# Designing a minibinder for 2-hydroxy-3-oxopropionate reductase

This site on 2-hydroxy-3-oxopropionate reductase from Nocardia posed a mixed chemical problem. Nonpolar side chains lay among charged ones, across helices, loops and a strand near the C-terminus. An 81-residue minibinder had to cover the greasy parts without stranding polar groups away from water. All structures and outcomes here came from computation, and none was measured.

Target sequence: MATIGFIGLGAMGSRCVRRLLVGNTVCGTNRTPDKAAGLVARGMIWRETPRHVTRPVDIIFTMVSDDTALRAVHEGPDGILAGLRHGQIVVDMSTVGPETVAELADRVESRGAHMVSAPVSGSVPAAAEGSLVILAGGPFDAVTAIEPLLYRMGRQVAYVGTRTQALTLKLAMNVALANQVLAFSEALMLAEKAGIDPAQAASVMVDSPIGSPALQVRAPMALHLPHRAWFDMRAMRKDLGLARETAAGLGMQMATATTASDAVDHAVDHGYGHRDLAGLYAALHGRAPATDTSIRIRP

Starting binder: MFPEYADSTYIVVLLRMGDYVYFMVYLDETEELLWIFRIPYEDFYPDGDEDNYDLPIEFVIDFIKEKTGNTSDNIEVEVLN

Folding the sequences together gives this model.
Amino acid sequence: MATIGFIGLGAMGSRCVRRLLVGNTVCGTNRTPDKAAGLVARGMIWRETPRHVTRPVDIIFTMVSDDTALRAVHEGPDGILAGLRHGQIVVDMSTVGPETVAELADRVESRGAHMVSAPVSGSVPAAAEGSLVILAGGPFDAVTAIEPLLYRMGRQVAYVGTRTQALTLKLAMNVALANQVLAFSEALMLAEKAGIDPAQAASVMVDSPIGSPALQVRAPMALHLPHRAWFDMRAMRKDLGLARETAAGLGMQMATATTASDAVDHAVDHGYGHRDLAGLYAALHGRAPATDTSIRIRP
Amino acid sequence: MFPEYADSTYIVVLLRMGDYVYFMVYLDETEELLWIFRIPYEDFYPDGDEDNYDLPIEFVIDFIKEKTGNTSDNIEVEVLN
């Protein structure tokens, strides 16, 4: 039984809260309160600000979209930093830059608290099922203390090492994902241009030695692109940018991540920003996405 | 479990890809894609009647029950395609 704060109630965060509510007290907040009613009905205690979430709890989770949002929930008179007490653990589950987390961690630790990075791999349904893969980094004793809570949300918790190492591994995994989907999409377009039925070509590739669990779901999405993304182009653009910045700081070049970044930038520029990464296939054709938002009406 | 899905209506898009039929399962209310799974074509159409959706609907309902722990008969599915 733990008293938990959770800041960031988007698609992923709200599913994580539902998992944590079983057997724990959860206080939560979000910049916009419209998604909180269902969680309050399930027993989550709403608070107006990150500071008010932080004060009464032992462990504070954050799950936000980017570095700017992470700073925003920490900083200012209503932020996490203003509410921190000695001995608390801050657990950021966002995918953000290692340098941003290092700076925030210094400020968290200066107040006698601890900070863990625990970025996740998995879709929104995986969060709801408690089957995320969680990459934890930070002080070993702090990670050990929160590990039972992480297993409420994930089927696998890997202690990677430092916060920077956990975040770097997450970024590396997303480079591989982007490259995989881009390579698949380009190969599929080659087959299509040669007169091969795309559904047949996709099936052969998915069920061959070059297939993967990622392609097994992304191939059908590429052929019938959902309006609501599992992982959208803007999020991947951000992660590829962070990966390339991290690589530059380590003195390495990322040729394929650069190619994937260019393809994702092109897709965003052509209206695919909120569409799933699987939309790279459609974007390679140079077409804007359909403006109709209902799956019942498809061209 | 996922009690929030217990009485929901679902939309399923069927995509034939080679020897499989893929099921893309959406929540009707939000059009959020929840799950993707596949069945061998011959298990889906054992007598070749592609106009009969009874077996596809049965498979989807069974899958939803497994994923959510919902044992009720209140699950509704609309097939597209």
């Amino acid at each position: 039984m733990a008293t938990i704060g959770f800041i960031g109630l988007g698609a992923m965060g709200s599913r994580c809260v539902r998992r944590l509510l079983v057997g724990n007290t959860v206080c939560g907040t979000n910049r916009t309160p419209d998604k909180a009613a269902g969680l309050v009905a399930r027993g989550m205690i709403w608070r107006e600000t990150p500071r008010h979430v932080t004060r009464p709890v032992d462990i504070i989770f954050t799950m936000v979209s980017d570095d700017t949002a992470l700073r925003a929930v920490h900083e200012g008179p209503d932020g996490i930093l203003a509410g921190l007490r000695h001995g608390q653990i801050v657990v950021d589950m966002s995918t953000v830059g290692p340098e941003t987390v290092a700076e925030l961690a210094d400020r968290v630790e200066s107040r006698g608290a601890h900070m863990v990075s625990a970025p996740v791999s998995g879709s929104v349904p995986a969060a709801a099922e408690g089957s995320l893969v969680i990459l934890a980094g930070g002080p070993f004793d702090a990670v050990t203390a929160i590990e039972p809570l992480l297993y409420r949300m994930g089927r696998q918790v890997a202690y990677v090492g430092t916060r920077t190492q956990a975040l770097t591994l997450k970024l590396a995994m997303n480079v591989a994902l982007a490259n995989q989907v881009l390579a698949f999409s380009e190969a599929l377009m080659l087959a299509e241009k040669a007169g091969i039925d795309p559904a047949q070509a996709a099936s052969v590739m998915v069920d061959s030695p070059i297939g993967s669990p990622a392609l097994q779901v992304r191939a059908p999405m590429a052929l019938h692109l959902p309006h609501r993304a599992w992982f959208d182009m803007r999020a991947m653009r951000k992660d590829l940018g962070l990966a390339r910045e991290t690589a530059a700081g380590l003195g390495m070049q990322m040729a394929t991540a650069t190619t994937a970044s260019d393809a994702v930038d092109h897709a965003v520029d052509h209206g695919y920003g909120h569409r799933d990464l699987a939309g790279l296939y459609a974007a390679l054709h140079g077409r804007a996405p359909a403006t109709d938002t209902s799956i019942r009406i498809r061209p | 479990m996922f009690p929030e899905y217990a009485d929901s209506t679902y939309i399923v898009v069927l995509l034939r890809m080679g020897d499989y039929v893929y099921f893309m399962v959406y929540l009707d209310e939000t059009e959020e894609l929840l799950w993707i799974f596949r069945i061998p074509y011959e298990d889906f159409y054992p007598d070749g009647d592609e106009d009969n959706y009874d077996l596809p609907i049965e498979f989807v309902i069974d899958f939803i029950k497994e994923k959510t722990g919902n044992t009720s008969d209140n699950i509704e599915v609309e097939v597209l395609n």

A script chose the mutations, and each round was compared with the working design, the best so far. Residues belong to the binder unless marked as the target's.

## The charged rim and the first strand

Round 1 combined Asp28Trp, Glu31Leu and Glu32Lys, which were predicted to be strongly detrimental to binding. Asp28 and Glu32 had formed salt bridges with target Arg296 and Arg15. Trp28 kept contact without the charge pairing, Lys32 set like charges together, and Leu31 lacked Glu31's hydrogen bonds to target Ser294 and Ile295. Poorer charge matching was a plausible cause, and the set was dropped.

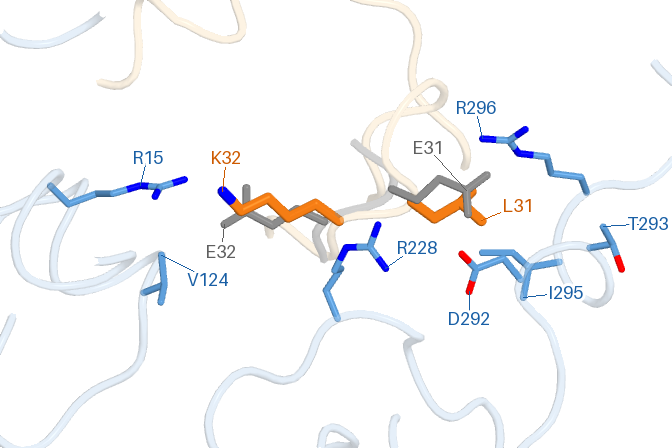
Glu31Leu and Glu32Lys near target Arg15, Asp292, Ile295 and Arg296, with old side chains gray, new ones orange and target residues blue. These views use one predicted model apiece and draw its polar contacts as dashes; the description keeps to bonds found in a majority of the models.

For Asp19Pro, Arg38Pro and Lys67His in round 2, the computed call was flat binding. Arg38 and Lys67 gave up salt bridges to target Asp207 and Glu129, while position 19 still only grazed target Ser203. Those bridges seemed dispensable, perhaps because exposed ion pairs compete with water. The working design stayed.

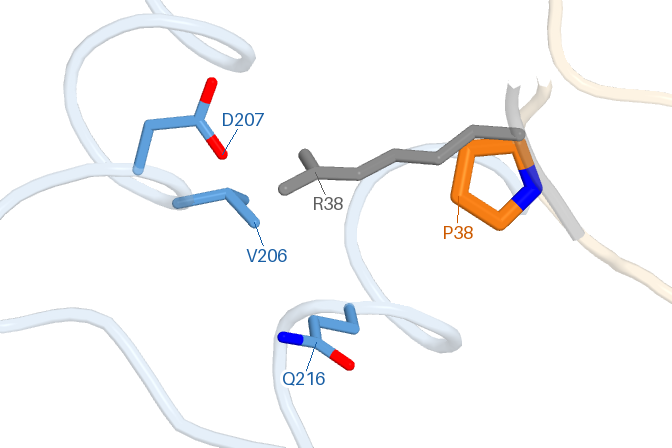
Arg38Pro beside target Val206, Asp207 and Gln216.

With Tyr10Phe, Val13Thr and Asp28Glu in round 3, predicted recognition of the target improved. Phe10 made a backbone hydrogen bond to target Ile297 that Tyr10 had lacked. Thr13 kept valine's contact with target His224, reached target Asp292 and hydrogen-bonded to target Ser294. Glu28 preserved the bridge to target Arg296. Better pairing with the target's strand may have explained the gain, and all three were carried forward.

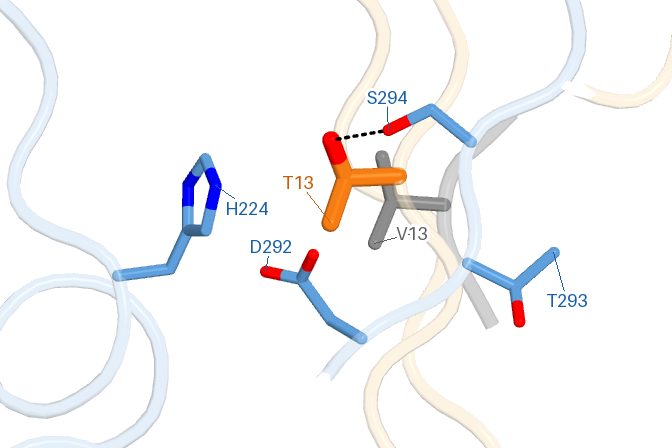
Val13Thr among target His224, Asp292, Thr293 and Ser294.

## The amino terminus and outlying loops

Round 4's Met1Asp was neutral for predicted binding. Neither residue held a lasting contact with the target, so the new charge had no evident partner. Met1 was retained.

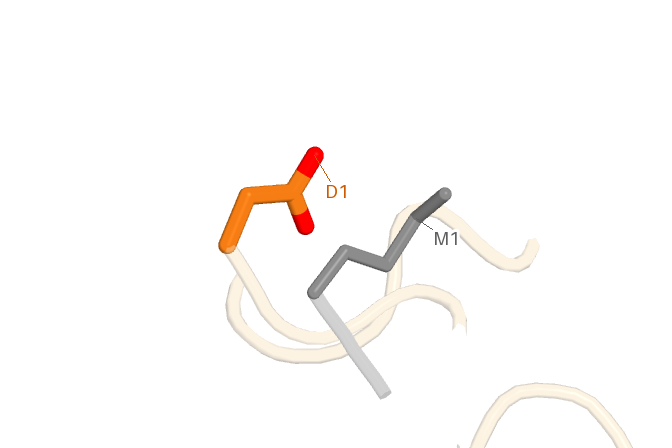
Met1Asp, with no target residue close enough to draw.

The call for Phe44Leu in round 5 was that modelled binding went up. Neither side chain engaged the target. Elsewhere, Phe10 settled against target Ile297, while Glu31 and Tyr53 lost contacts with target His227 and Thr293. The contacts gave no clear explanation, so the effect was presumably indirect. Leu44 joined the working design.

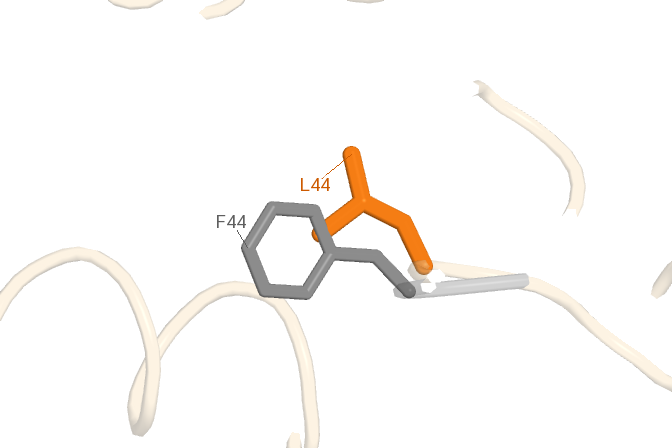
Phe44Leu, with no target residue near enough to show.

Under Glu4Arg, Arg16Val and Arg38His in round 6, predicted recognition deteriorated. Glu4 had paired with target Arg18, whereas Arg4 lay against target Ala128, and Phe2 lost its contacts there. His38 touched target Gln216 but lost the bridge to target Asp207, and position 16 stayed peripheral. Since round 2 had tolerated losing Arg38, the charge reversal at position 4 was the likelier culprit. None was kept.

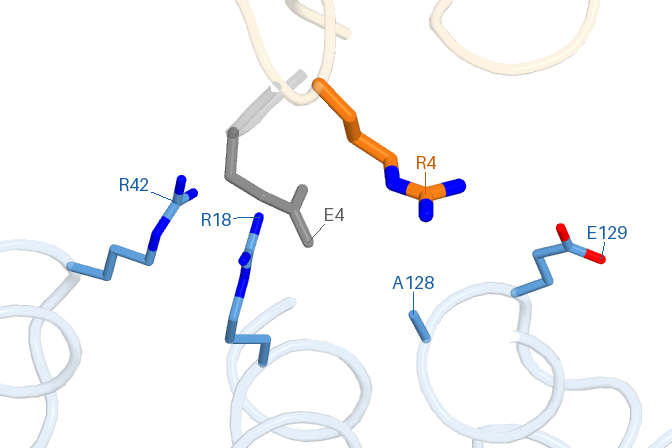
Glu4Arg with target Arg18, Arg42, Ala128 and Glu129.

## The nonpolar patch and its borders

Round 7 brought Thr13Val, Met24Phe and Glu31Met, a set computed to be severely detrimental to binding. Val13 lacked the hydroxyl that had bonded to target Ser294, and Phe10's backbone bond to target Ile297 also disappeared. Phe24 touched target Pro220, Met221 and His224, as methionine had, and position 31 remained marginal. The pattern suggested a loosened strand pairing, though no single mutation could be blamed. All were discarded.

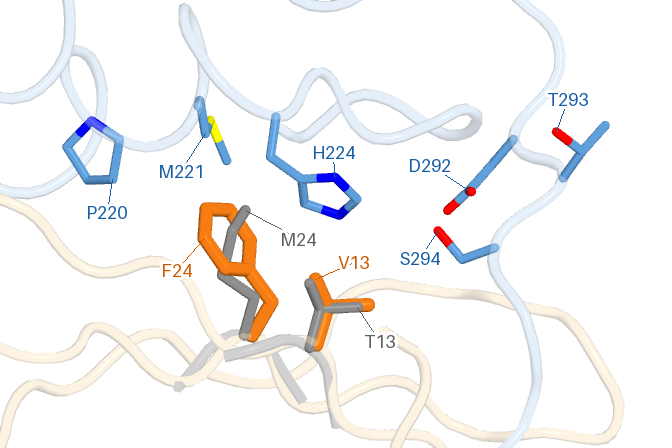
Met24Phe and Thr13Val near target Pro220, Met221, His224 and Ser294.

For Asp7Arg, Ile36Gly and Leu80Lys in round 8, predicted binding was sharply down. Ile36 had covered target Val217, Pro220, Met221 and Trp230, and glycine left no side chain to do so. Lys80 kept the backbone bond to target Ser294 but lost leucine's packing there and against target Arg296. Position 7 only brushed target Pro299. Lost nonpolar burial probably contributed, and the set was rejected.

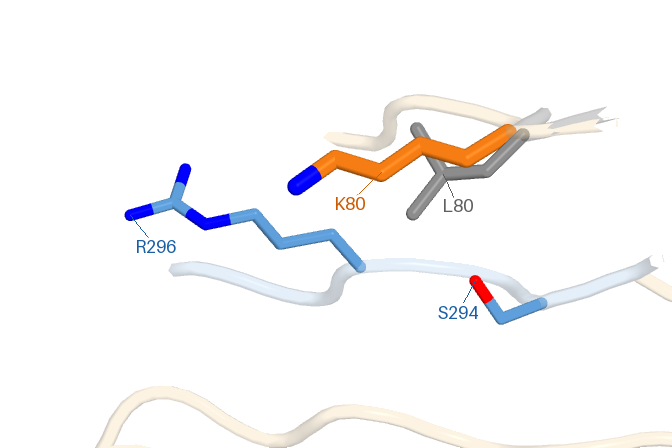
Leu80Lys beside target Ser294 and Arg296.

With Glu31Asp in round 9, recognition was expected to continue unaltered. Glu31 had only skimmed target His227 and Arg228, while the shorter acid hydrogen-bonded to that histidine. A bond at this edge apparently added little, and Glu31 stayed.

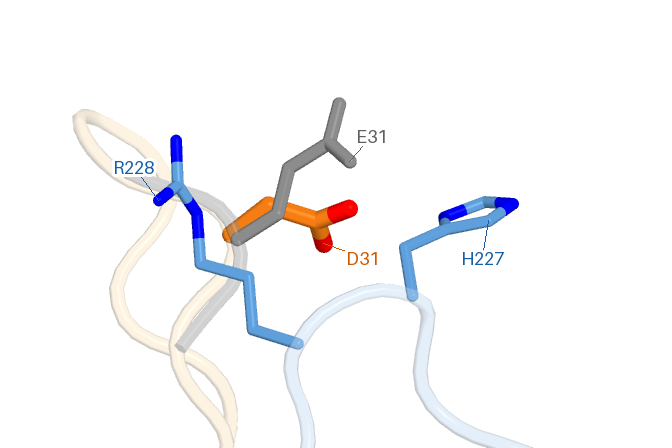
Glu31Asp next to target His227 and Arg228.

Phe2Leu, in round 10, was neutral for computed binding. Leucine rested against target Ala128 and Glu129 just as phenylalanine had, suggesting that this spot did not need a ring. The working design was unchanged.

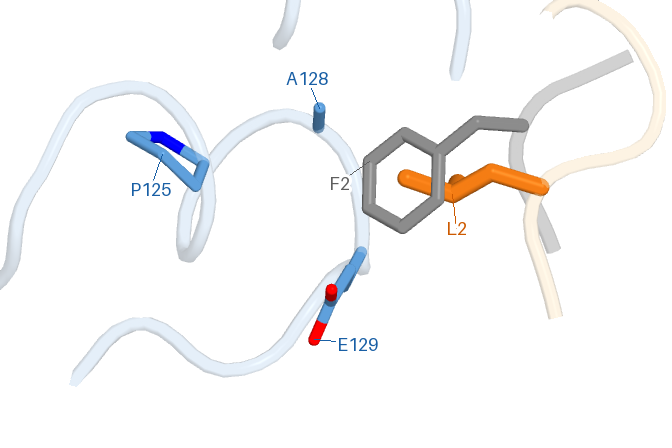
Phe2Leu against target Pro125, Ala128 and Glu129.

## The target's C-terminal strand

The prediction for Ser8Asn, Pro56Asn and Leu80Asn in round 11 was that binding went down. Position 8 stayed marginal, and Asn56 lost proline's faint contact with target Ile295. Asn80 held the backbone bond to target Ser294 but no longer leaned on target Arg296, while Thr13 lost its hydrogen bond. A polar residue at 80 may have supported this strand less well. The set was dropped.

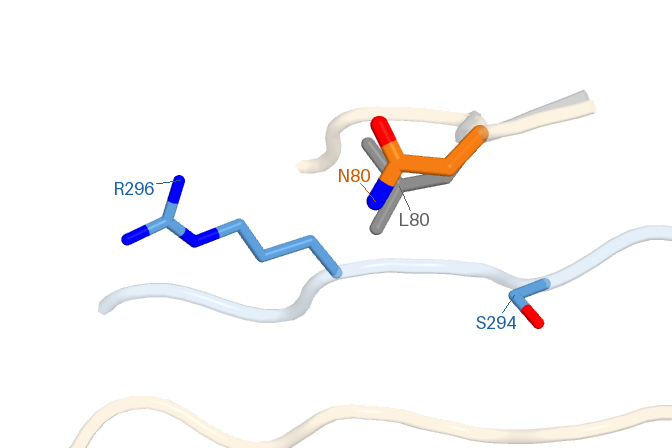
Leu80Asn alongside target Ser294 and Arg296.

When Phe10Leu was made in round 12, modelled recognition deteriorated greatly. Both the packing and the backbone bond with target Ile297 vanished, and neighboring Thr9 let go of target Arg296 and Arg298. Leucine can make the same backbone bond in principle, so phenylalanine probably seated the strand in a way that neither leucine nor the original tyrosine did. Phe10 was kept.

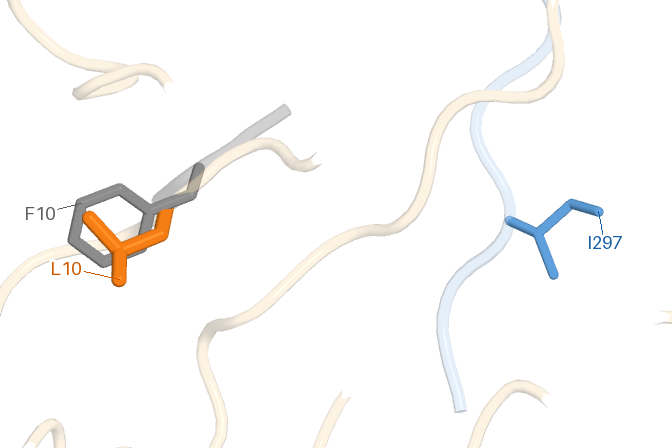
Phe10Leu near target Ile297.

Round 13's Leu14Tyr, Ile75Val and Leu80Lys were predicted to be detrimental to binding. Tyr14 still touched target Ile295 but lost the backbone bond to target Thr293, and Lys80 placed a positive charge near target Arg296. Val75 gained firmer contact with target Pro299, but Thr13's hydrogen bond broke again. Disturbed pairing and charge repulsion could both have mattered, and nothing was carried forward.

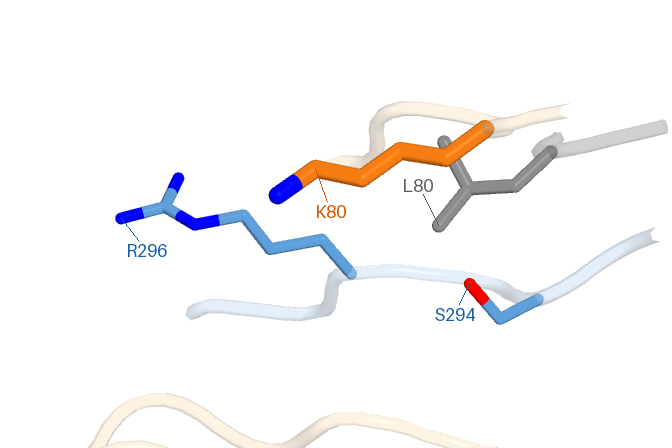
Leu80Lys with target Ser294 and Arg296.

## The helical face and flanking loops

For Phe2Leu, Ala6Ile and Val77Ala in round 14, the computed call was that binding was up. Leu2 kept phenylalanine's contacts, Ile6 hardly reached target Pro299, and Ala77 gave up valine's packing against target Ile297. Elsewhere, Ile57 met target Ile295, and Trp35 and Tyr53 hydrogen-bonded to target Glu129 and Thr293. Phe2Leu alone had been neutral, so the other mutations, or the combination, may have let the binder settle better. All three entered the working design.

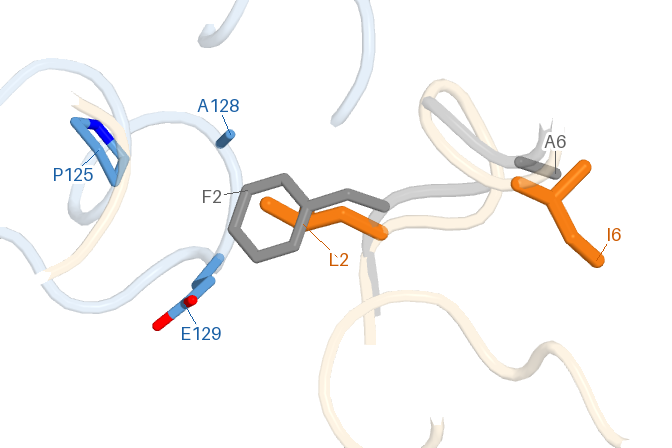
Phe2Leu and Ala6Ile, with target Pro125, Ala128 and Glu129.

With Leu15Ile, Tyr22Phe and Tyr26Phe in round 15, predicted recognition continued essentially unaltered. Positions 15 and 22 still covered target Pro220, although Ile15 traded target Leu223 for His224. Phe26 lost tyrosine's hydrogen bond to target His224 but stayed against it and target Pro226. Nonpolar coverage seemed to matter more than either hydroxyl. The set was not adopted.

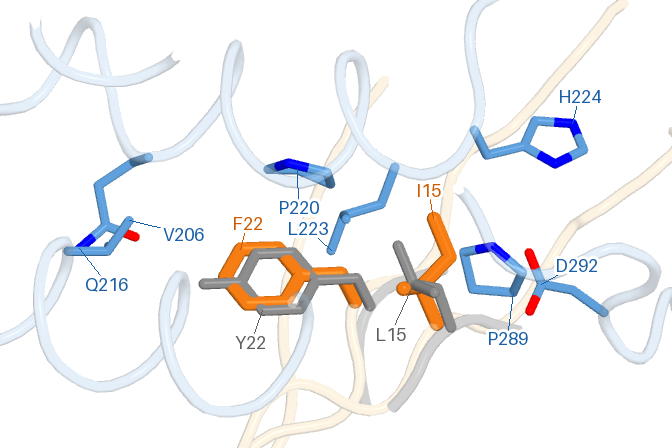
Leu15Ile and Tyr22Phe around target Pro220, Leu223 and His224.

Round 16's Leu2Asn was neutral for modelled binding. Asparagine exchanged leucine's contact with target Ala128 for a hydrogen bond to target Glu129, apparently an even trade. Leu2 remained.

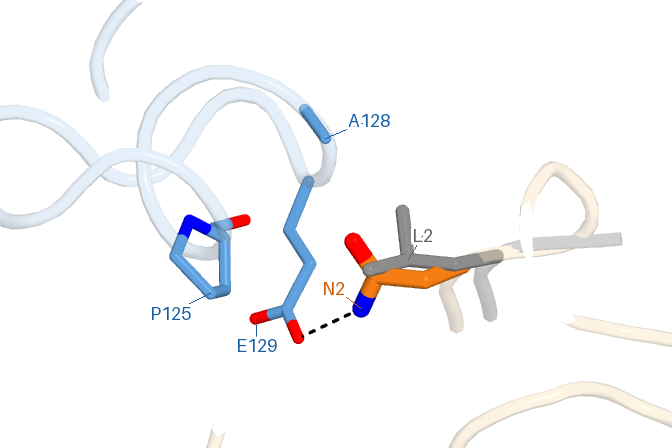
Leu2Asn near target Pro125, Ala128 and Glu129.

## The complete interface

The best design came from round 14 and carried Phe2Leu, Ala6Ile, Tyr10Phe, Val13Thr, Asp28Glu, Phe44Leu and Val77Ala. It was predicted to bind far better than the start, with a confidently modelled interface.

Final binder: MLPEYIDSTFIVTLLRMGDYVYFMVYLEETEELLWIFRIPYEDLYPDGDEDNYDLPIEFVIDFIKEKTGNTSDNIEAEVLN

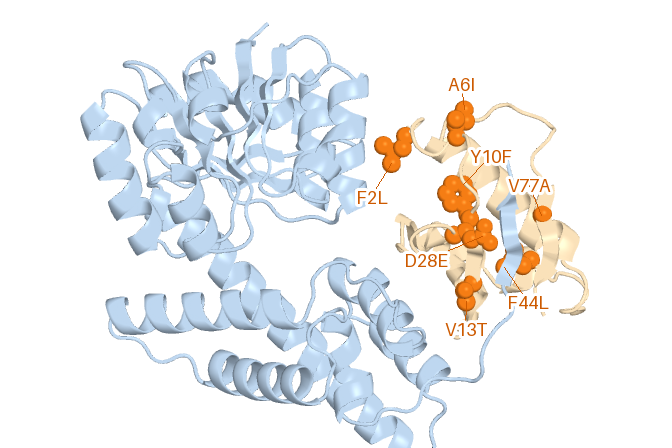
The whole final complex, with the target pale blue, the binder pale orange and side chains that differ from the start as orange spheres.

The predictions favored a binder that paired backbone to backbone with the target's Thr293 to Arg298 stretch, through positions 10, 12 and 14 on one side and 76, 78 and 80 on the other. Phenylalanine at 10 had the most direct support. Evidence from combined mutations also favored a hydroxyl at 13 for target Ser294 and leucine at 14 and 80.

The patch around target Pro220 and Met221 appeared to want nonpolar cover, supplied by Leu15, Met17, Tyr22, Met24, Leu33 and Ile36, with conservative swaps tolerated at 15, 22 and 26. Acids at 4, 28 and 78 suited the target's arginines, while positions 1 and 2 and the salt bridges from 38 and 67 were forgiving. The predictions argued against placing positive charges beside those arginines, stripping the side chain from 36, or making changes that loosened the strand pairing.